Engineer: The target is a DOMON-like domain-containing protein from Erythrobacteraceae.

Target sequence: MIPHPAHPPRSIRSVLADLVRLSDGRAMARYRITGIDELVLPEFAGRGRQNDLWRTTCFELFLKGDGAAYREYNFAPSGRWAAYAFDSVREGMKSFDPIHIPEISVESGDMMATAVAFIAEGDLRGMSHAGLTAVIEESGGHMSYWALAHGGERPDFHDPACFALELGAAAPA

Starting minibinder sequence: MEYDVTVFLKSGKVVQIFIPASDDSVTVYTSDPSLPVEVSYEDGELRILVDDPDVEFIEIFNYDGEVIIVYPDGSREVRRR

A model of the two together, with the target as the first chain:
Amino acid sequence: MIPHPAHPPRSIRSVLADLVRLSDGRAMARYRITGIDELVLPEFAGRGRQNDLWRTTCFELFLKGDGAAYREYNFAPSGRWAAYAFDSVREGMKSFDPIHIPEISVESGDMMATAVAFIAEGDLRGMSHAGLTAVIEESGGHMSYWALAHGGERPDFHDPACFALELGAAAPA
Amino acid sequence: MEYDVTVFLKSGKVVQIFIPASDDSVTVYTSDPSLPVEVSYEDGELRILVDDPDVEFIEIFNYDGEVIIVYPDGSREVRRR
């Protein structure tokens, strides 16, 4: 991922992410952060749906098919998640129920942190592109915005330019 | 050094293993302790033993951003992300 140039990180060195289909009917979104001396990870708050998770460190997945419609998943280090469907860029937002409740885990040491979110592989059905993004908070409320690509002068993860991961018709694990 | 290790099983199961930096002997965090894993340092090199016939491959990520894929025959593949 790259940070949006309007919001440079302080200590964060890298944010790496991928999306892996598993042969057990799941998909795994992974996020790996290095340079974590000032990283803010929200405390565990129990599993559950919650809005406005992007106000602190939050990992995100966007899924898009051939049309203008897309979905957004938010995976918080707290174990909280959200799922939204849109008719077009930021239009017609509705909550939706994923096939499986997202399962989120986070591990952190002195040098790096990892976050993993599991969803049903069926949630990728009919999707052709994905956006992998992260909102990263550092000490003092410093925010940086990471995506595979950025499309404008301001961070906007809903910009179709951010949906830079092509999803194959068949992608075995 | 710290390591994020992912064990991919032929069944589709994934076992996540995080090895933090430590002043003591090797500390290992695992998502499934029923998978037998031995981790040690030998001559400054990290050694991981996973004695399970269902292992498809192991992915090792380190702080330098390299990803090393290790197959059951001991062959290796290096990728960058």
């Amino acid at each position: 991922m790259i940070p949006h140039p309007a919001h440079p990180p302080r200590s964060i060195r890298s944010v790496l992410a991928d999306l892996v289909r598993l042969s057990d009917g799941r998909a795994m979104a992974r996020y790996r952060i290095t340079g974590i001396d000032e990283l803010v990870l929200p405390e565990f708050a129990g599993r559950g749906r919650q809005n406005d998770l992007w106000r602190t460190t939050c990992f995100e997945l966007f899924l898009k098919g051939d049309g203008a419609a897309y979905r957004e998943y938010n995976f918080a280090p707290s174990g909280r998640w959200a799922a939204y469907a849109f008719d077009s860029v930021r239009e017609g937002m509705k909550s939706f129920d994923p096939i499986h409740i997202p399962e989120i885990s986070v591990e952190s040491g002195d040098m790096m942190a990892t976050a993993v979110a599991f969803i049903a592989e069926g949630d990728l059905r009919g999707m052709s592109h994905a956006g992998l993004t992260a909102v990263i908070e550092e000490s003092g409320g410093h925010m940086s915005y990471w995506a595979l690509a950025h499309g404008g002068e301001r961070p906007d993860f809903h910009d179709p330019a951010c949906f830079a991961l092509e999803l194959g018709a068949a992608a075995p694990a | 050094m710290e390591y994020d290790v992912t064990v991919f099983l032929k069944s589709g199961k994934v076992v996540q293993i995080f090895i933090p930096a430590s002043d003591d002997s090797v500390t290992v965090y695992t998502s499934d302790p029923s998978l037998p894993v031995e981790v040690s340092y030998e001559d400054g090199e990290l050694r991981i033993l996973v004695d399970d016939p269902d292992v498809e491959f192991i992915e090792i990520f380190n702080y330098d951003g390299e990803v090393i894929i290790v197959y059951p025959d001991g062959s290796r593949e290096v990728r960058r992300r």

Analyst: All structures and binding effects discussed here are computed, not measured.

Engineer: In the first trial, does the binder replacement p.Glu2Val strengthen or weaken the complex?

Analyst: It is predicted to weaken it greatly. Glu2, in the binder's first strand, lies against target Gly109 through Met112 and hydrogen-bonds to the backbone of Asp110, Met111 and Met112. Valine's side chain cannot make those bonds, which may be why the variant has no reliable placement. The starting sequence remains the working design.

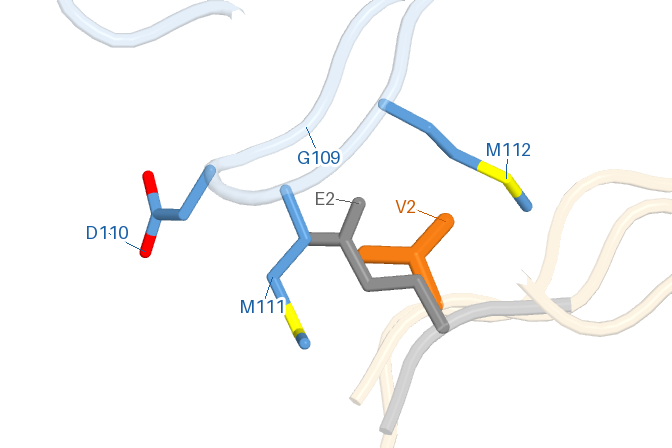
Binder p.Glu2Val is overlaid on the earlier pose, with the old side chain gray, the new one orange, and target Gly109 through Met112 blue. The close-ups each come from a single predicted structure, whose polar contacts are dashed; some don't hold up in repeat predictions, and the text doesn't count them.

Engineer: Is p.Ala21Lys harmful or helpful to the complex?

Analyst: Very harmful in the prediction, so it is dropped. Ala21, in the binder's second strand, only grazes target Met111. A long, charged lysine may fit poorly there, but the variant's position is too uncertain to confirm that.

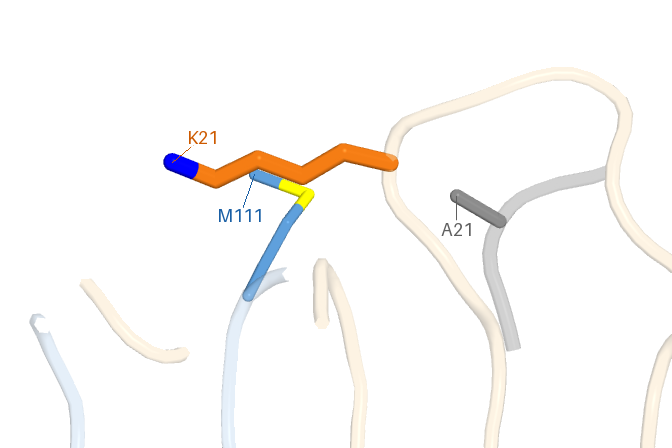
Binder p.Ala21Lys is overlaid on the earlier pose beside target Met111.

Engineer: What consequence do p.Asp4Leu and p.Tyr29Arg together have for binding?

Analyst: Predicted binding becomes stronger, and both enter the working design. In the binder's first strand, Leu4 trades aspartate's salt bridge with target Arg32 for packing against it, and still touches target Thr114. In the third strand, binder Tyr29 rests against target Glu107, whereas Arg29 hydrogen-bonds to the backbone of target Ser108. Hydrogen bonds also shift elsewhere, appearing at target Ser23, Arg26 and Thr114 and disappearing between binder Thr6 and target Arg30. Neither replacement can be credited alone.

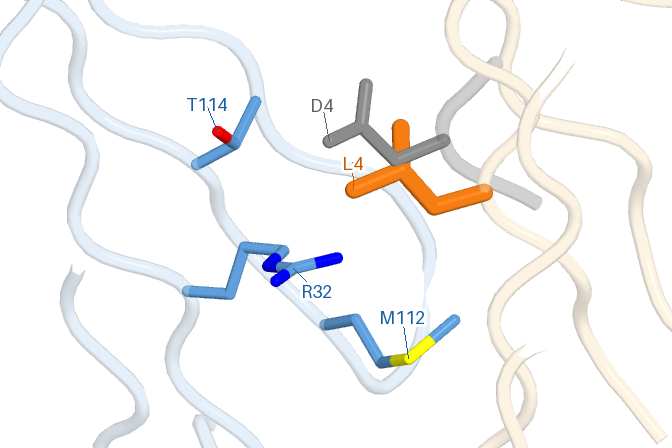
Binder p.Asp4Leu is shown with target Arg32, Met112 and Thr114.

Engineer: Does p.Pro20Asn make the binder stick better?

Analyst: Yes, it improves predicted binding and is kept. Both side chains at this second-strand position merely brush target Asp110, so direct contact explains little. Binder Glu2 regains contact with target Met111, while binder Phe18 loses target Ala113. Removing proline's backbone constraint may let the strand settle differently.

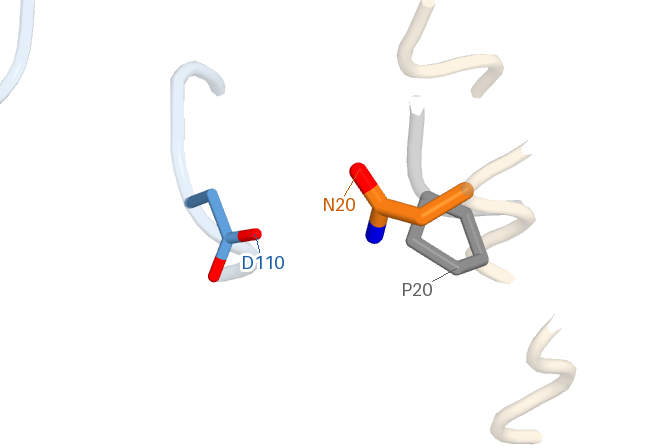
Binder p.Pro20Asn is shown beside target Asp110.

Engineer: Does p.Val67Glu strengthen or weaken the complex?

Analyst: It does neither in the prediction and is not adopted. Val67, in the binder's seventh strand, hardly reaches target Arg32. Glutamate forms a salt bridge with that arginine, but binder Phe61 loses its contact with it, so the effects may cancel.

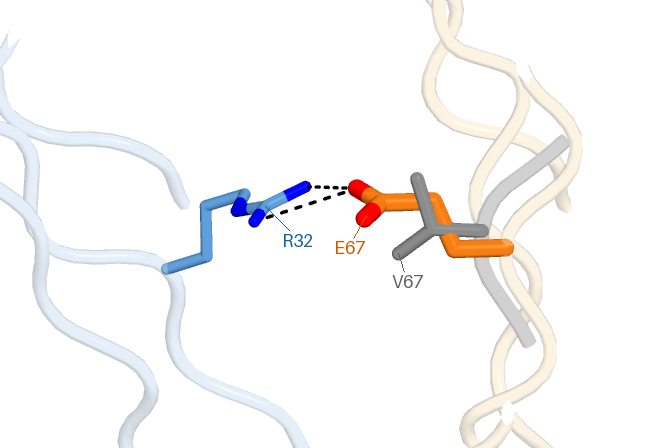
Binder p.Val67Glu is shown beside target Arg32.

Engineer: Is p.Gln16Phe harmful or helpful?

Analyst: Neither; it is computed to be roughly neutral, so the working design keeps Gln16. This second-strand glutamine hydrogen-bonds to target Thr114, whereas phenylalanine lies against target Thr114 and Val116. The added packing may only offset losing that bond and another between the binder's Gly12 backbone and target Ser23.

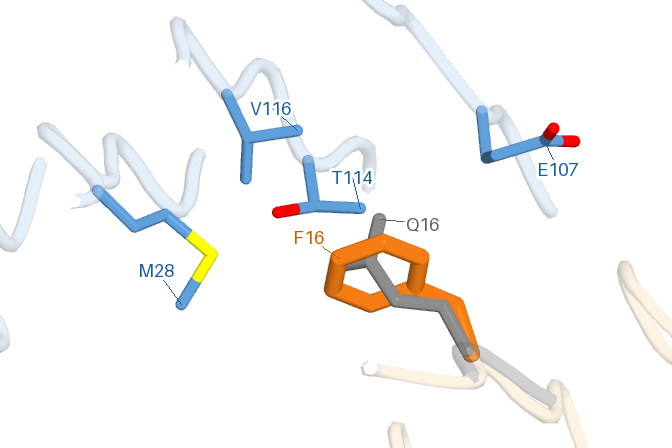
Binder p.Gln16Phe is shown with target Met28, Glu107, Thr114 and Val116.

Engineer: What consequence does p.Glu2Lys have for binding?

Analyst: Predicted binding becomes much weaker, and Glu2 stays. Binder Glu2 sits near the like-charged target Asp110, yet reversing its charge leaves no dependable bound arrangement. As with valine, the likely cost is losing a carboxylate that accepts hydrogen bonds from the target backbone.

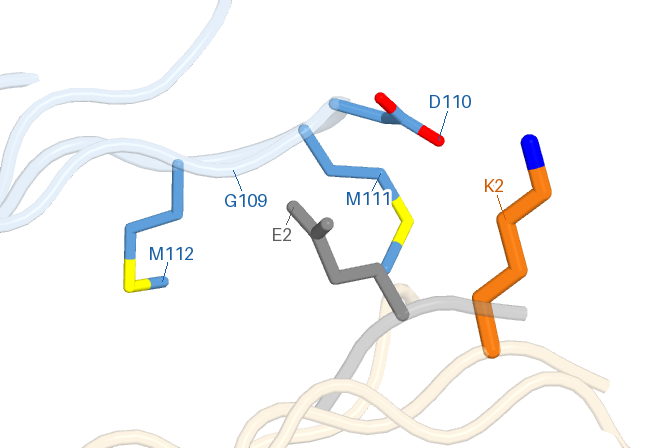
Binder p.Glu2Lys is shown with target Gly109, Asp110, Met111 and Met112.

Engineer: Do p.Phe8Asn and p.Phe61His together make the binder stick better?

Analyst: No, they make predicted binding far worse and are discarded. Binder Phe8, in the first strand, covers target Leu22 and Met28, while binder Phe61, in the sixth, meets target Leu16, Arg32, Thr34 and Met112. The variant cannot be placed reliably. Smaller, more polar side chains probably suit these largely hydrophobic patches poorly, though the trial cannot apportion the loss.

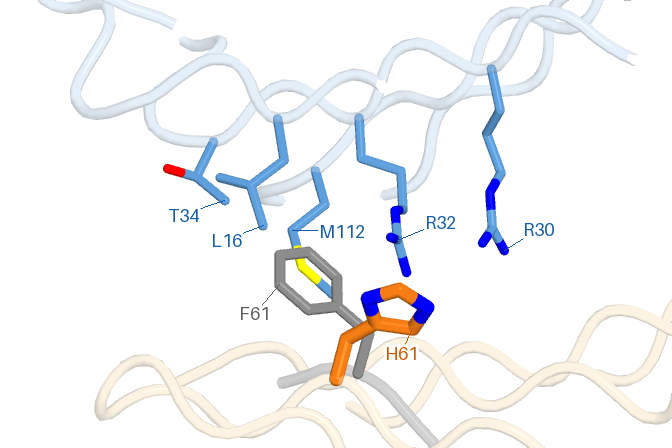
Binder p.Phe61His is overlaid on the earlier pose with target Leu16, Arg30, Arg32, Thr34 and Met112.

Engineer: Does p.Tyr63Phe strengthen or weaken the complex?

Analyst: Neither, according to the prediction, so Tyr63 stays. From this binder loop, either ring contacts target Arg13, Thr34, Gly35 and Met111, suggesting that the hydroxyl contributes little.

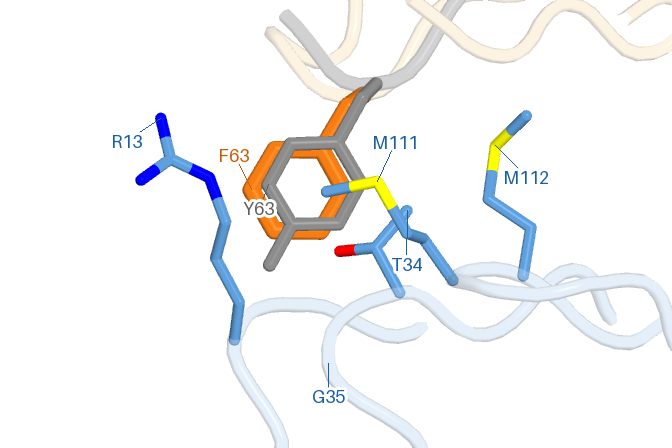
Binder p.Tyr63Phe is shown with target Arg13, Thr34, Gly35, Met111 and Met112.

Engineer: Is combining p.Leu4Ser with p.Tyr63Pro harmful or helpful?

Analyst: It is predicted to be very harmful, and neither is kept. Binder Ser4 touches target Met112 instead of Arg32 and Thr114, and binder Pro63 holds none of the ring's contacts. Binder Gln16 loses its hydrogen bond to target Thr114 and binder Phe18 its packing there, although binder Asn20 gains a bond to target Asp110. Lost surface coverage is a plausible cause, and either replacement could dominate.

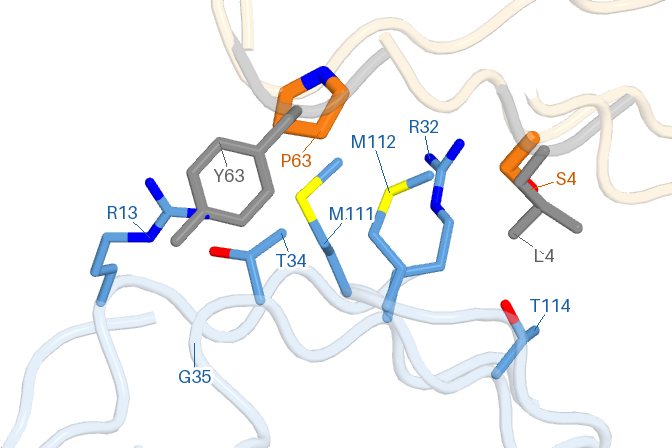
Binder p.Leu4Ser and p.Tyr63Pro are shown with target residues including Arg13, Arg32, Thr34, Met112 and Thr114.

Engineer: What consequence do p.Gln16Asp and p.Phe18Asp together have?

Analyst: Modelled binding becomes much weaker, so the working design is unchanged. In the binder's second strand, Gln16 bonds to target Thr114, and Phe18 spans target Glu107, Ser108, Gly109, Met112 and Thr114. With two aspartates, no trustworthy placement emerges. Removing the ring and adding negative charge near target Glu107 could both contribute.

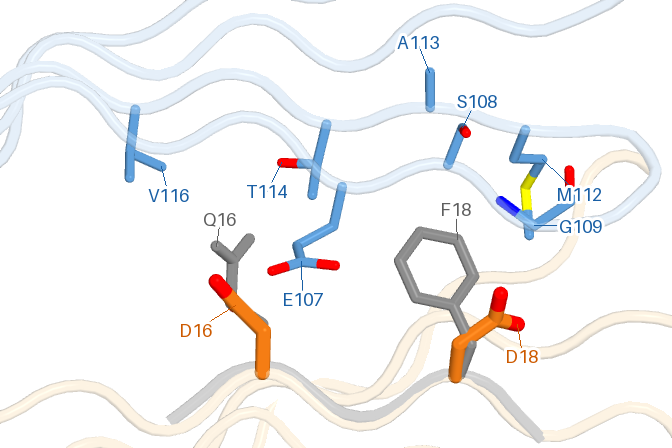
Binder p.Gln16Asp and p.Phe18Asp are overlaid on the earlier pose with target residues including Glu107, Met112, Thr114 and Val116.

Engineer: Does p.Val67Glu paired with p.Arg81His make the binder stick better?

Analyst: Yes, predicted binding improves, and both join the working design. Binder Glu67 again forms a salt bridge with target Arg32 as binder Phe61 loses that contact. At the binder's C-terminus, His81 touches target Leu16 just as arginine does. Since p.Val67Glu alone is neutral, His81 appears to matter, alone or in combination. Less positive charge near the target's arginines might help, but the contacts do not settle it.

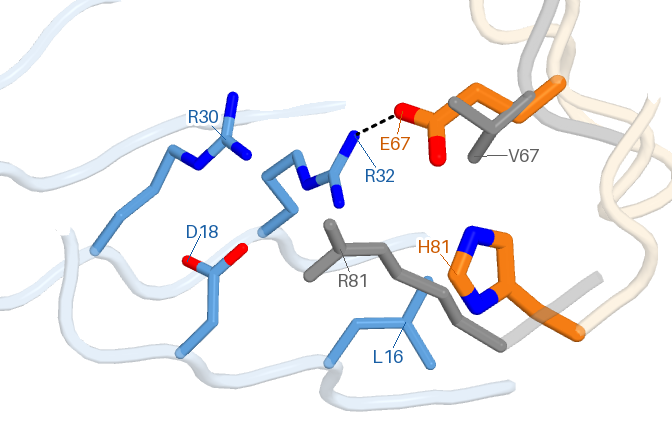
Binder p.Val67Glu and p.Arg81His are shown with target Leu16, Asp18, Arg30 and Arg32.

Engineer: On this working design, does p.Gln16Phe strengthen or weaken the complex?

Analyst: It strengthens the modelled complex and is carried forward. The ring gives up glutamine's hydrogen bond but lies across target Glu107, Thr114 and Val116. Binder Phe18 gains target Ala113, and binder Asn20 hydrogen-bonds to target Asp110. Binder Arg29 moves its salt bridge from target Glu107 to Asp110, while hydrogen bonds to target Ser108 and Arg13 disappear. Given its earlier neutral result, this replacement's value seems to depend on the surrounding sequence.

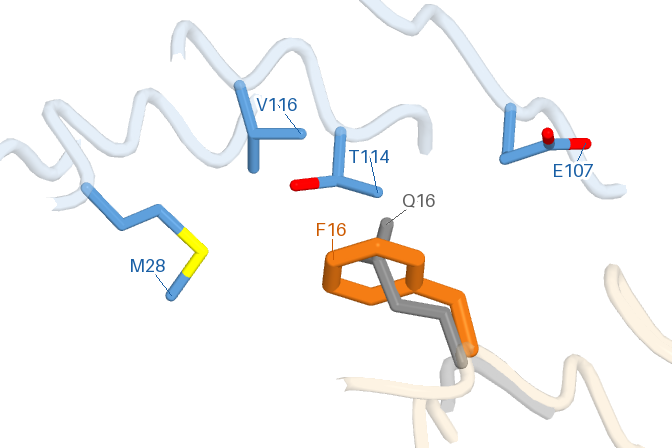
Binder p.Gln16Phe is shown among target Met28, Glu107, Thr114 and Val116.

Engineer: Is p.Val39Ala harmful or helpful?

Analyst: Very harmful, by prediction, so Val39 stays. Neither residue at this position in the binder's fourth strand makes lasting contact with the target. Elsewhere, binder Glu2, Gly12 and Val14 lose contacts with target Met112, Arg26 and Met28 respectively, while binder Phe16 and Arg29 gain some. The effect looks indirect, perhaps because valine supports the binder's fold better than alanine.

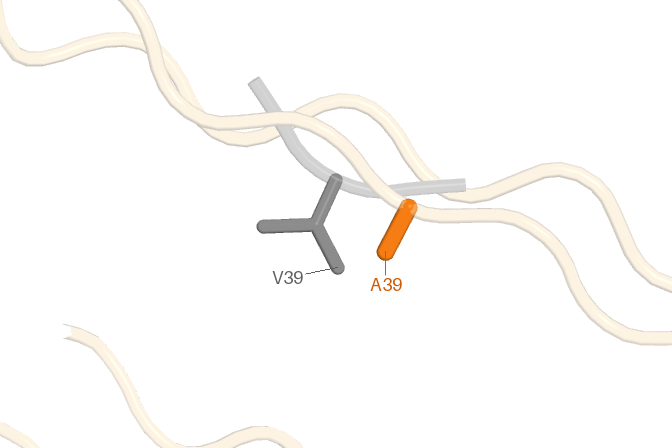
Binder p.Val39Ala is shown with the old binder overlaid on the new pose and no target residue close enough to draw.

Engineer: What consequence does p.Gly65Ile have for binding?

Analyst: Binding is expected to become much weaker, so it is dropped. Gly65, in the binder's seventh strand, has no persistent target contact, and isoleucine only skims target Ser14. Binder Phe16 loses target Glu107, and binder Tyr63 loses target Met112 while gaining a backbone hydrogen bond to target Arg13. These shifts hardly explain so large a loss; the backbone may need glycine's flexibility here.

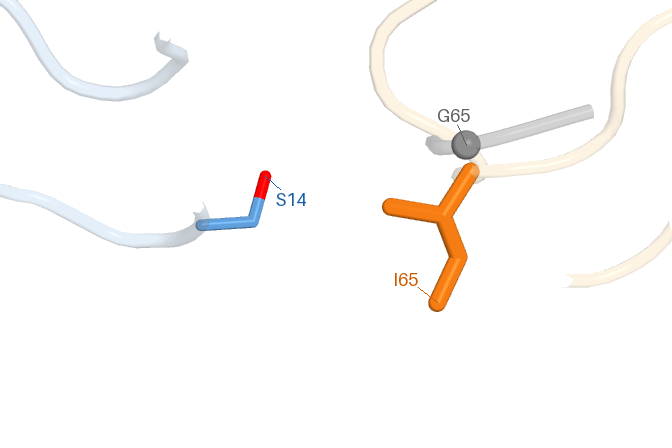
Binder p.Gly65Ile is shown beside target Ser14.

Engineer: Which design is best overall?

Analyst: The working design carrying p.Asp4Leu, p.Gln16Phe, p.Pro20Asn, p.Tyr29Arg, p.Val67Glu and p.Arg81His. It is predicted to bind far better than the start, and its interface is modelled with confidence.

Final sequence: MEYLVTVFLKSGKVVFIFINASDDSVTVRTSDPSLPVEVSYEDGELRILVDDPDVEFIEIFNYDGEEIIVYPDGSREVRRH

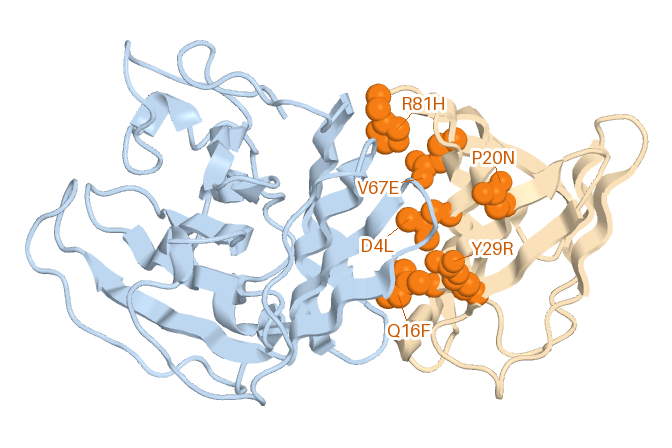
The whole final complex shows the target in pale blue and the binder in pale orange, with side chains that differ from the start as orange spheres.

Engineer: What does this target want from a binder?

Analyst: The predictions favor a sheet of hydrophobic side chains with polar anchors around it. Binder Glu2 supplies a carboxylate for the backbone of target Asp110 through Met112. Binder Leu4, Phe16 and Phe18 cover the area around target Thr114, binder Phe8 and Val14 meet target Leu22 and Met28, and binder Phe61 reaches target Leu16, Thr34 and Met112. At binder position 63, tyrosine and phenylalanine serve about equally. Binder Asn20 and Arg29 engage target Asp110, while binder Glu59, Asp64 and Glu67 pair with target Arg30, Arg13 and Arg32 respectively, although Glu67 brings a gain only in the trial that includes His81.

The predictions disfavor valine or lysine at binder position 2, lysine at 21, alanine at 39 and isoleucine at 65. They also disfavor trading the hydrophobic face for smaller or polar residues, though that evidence comes from paired replacements.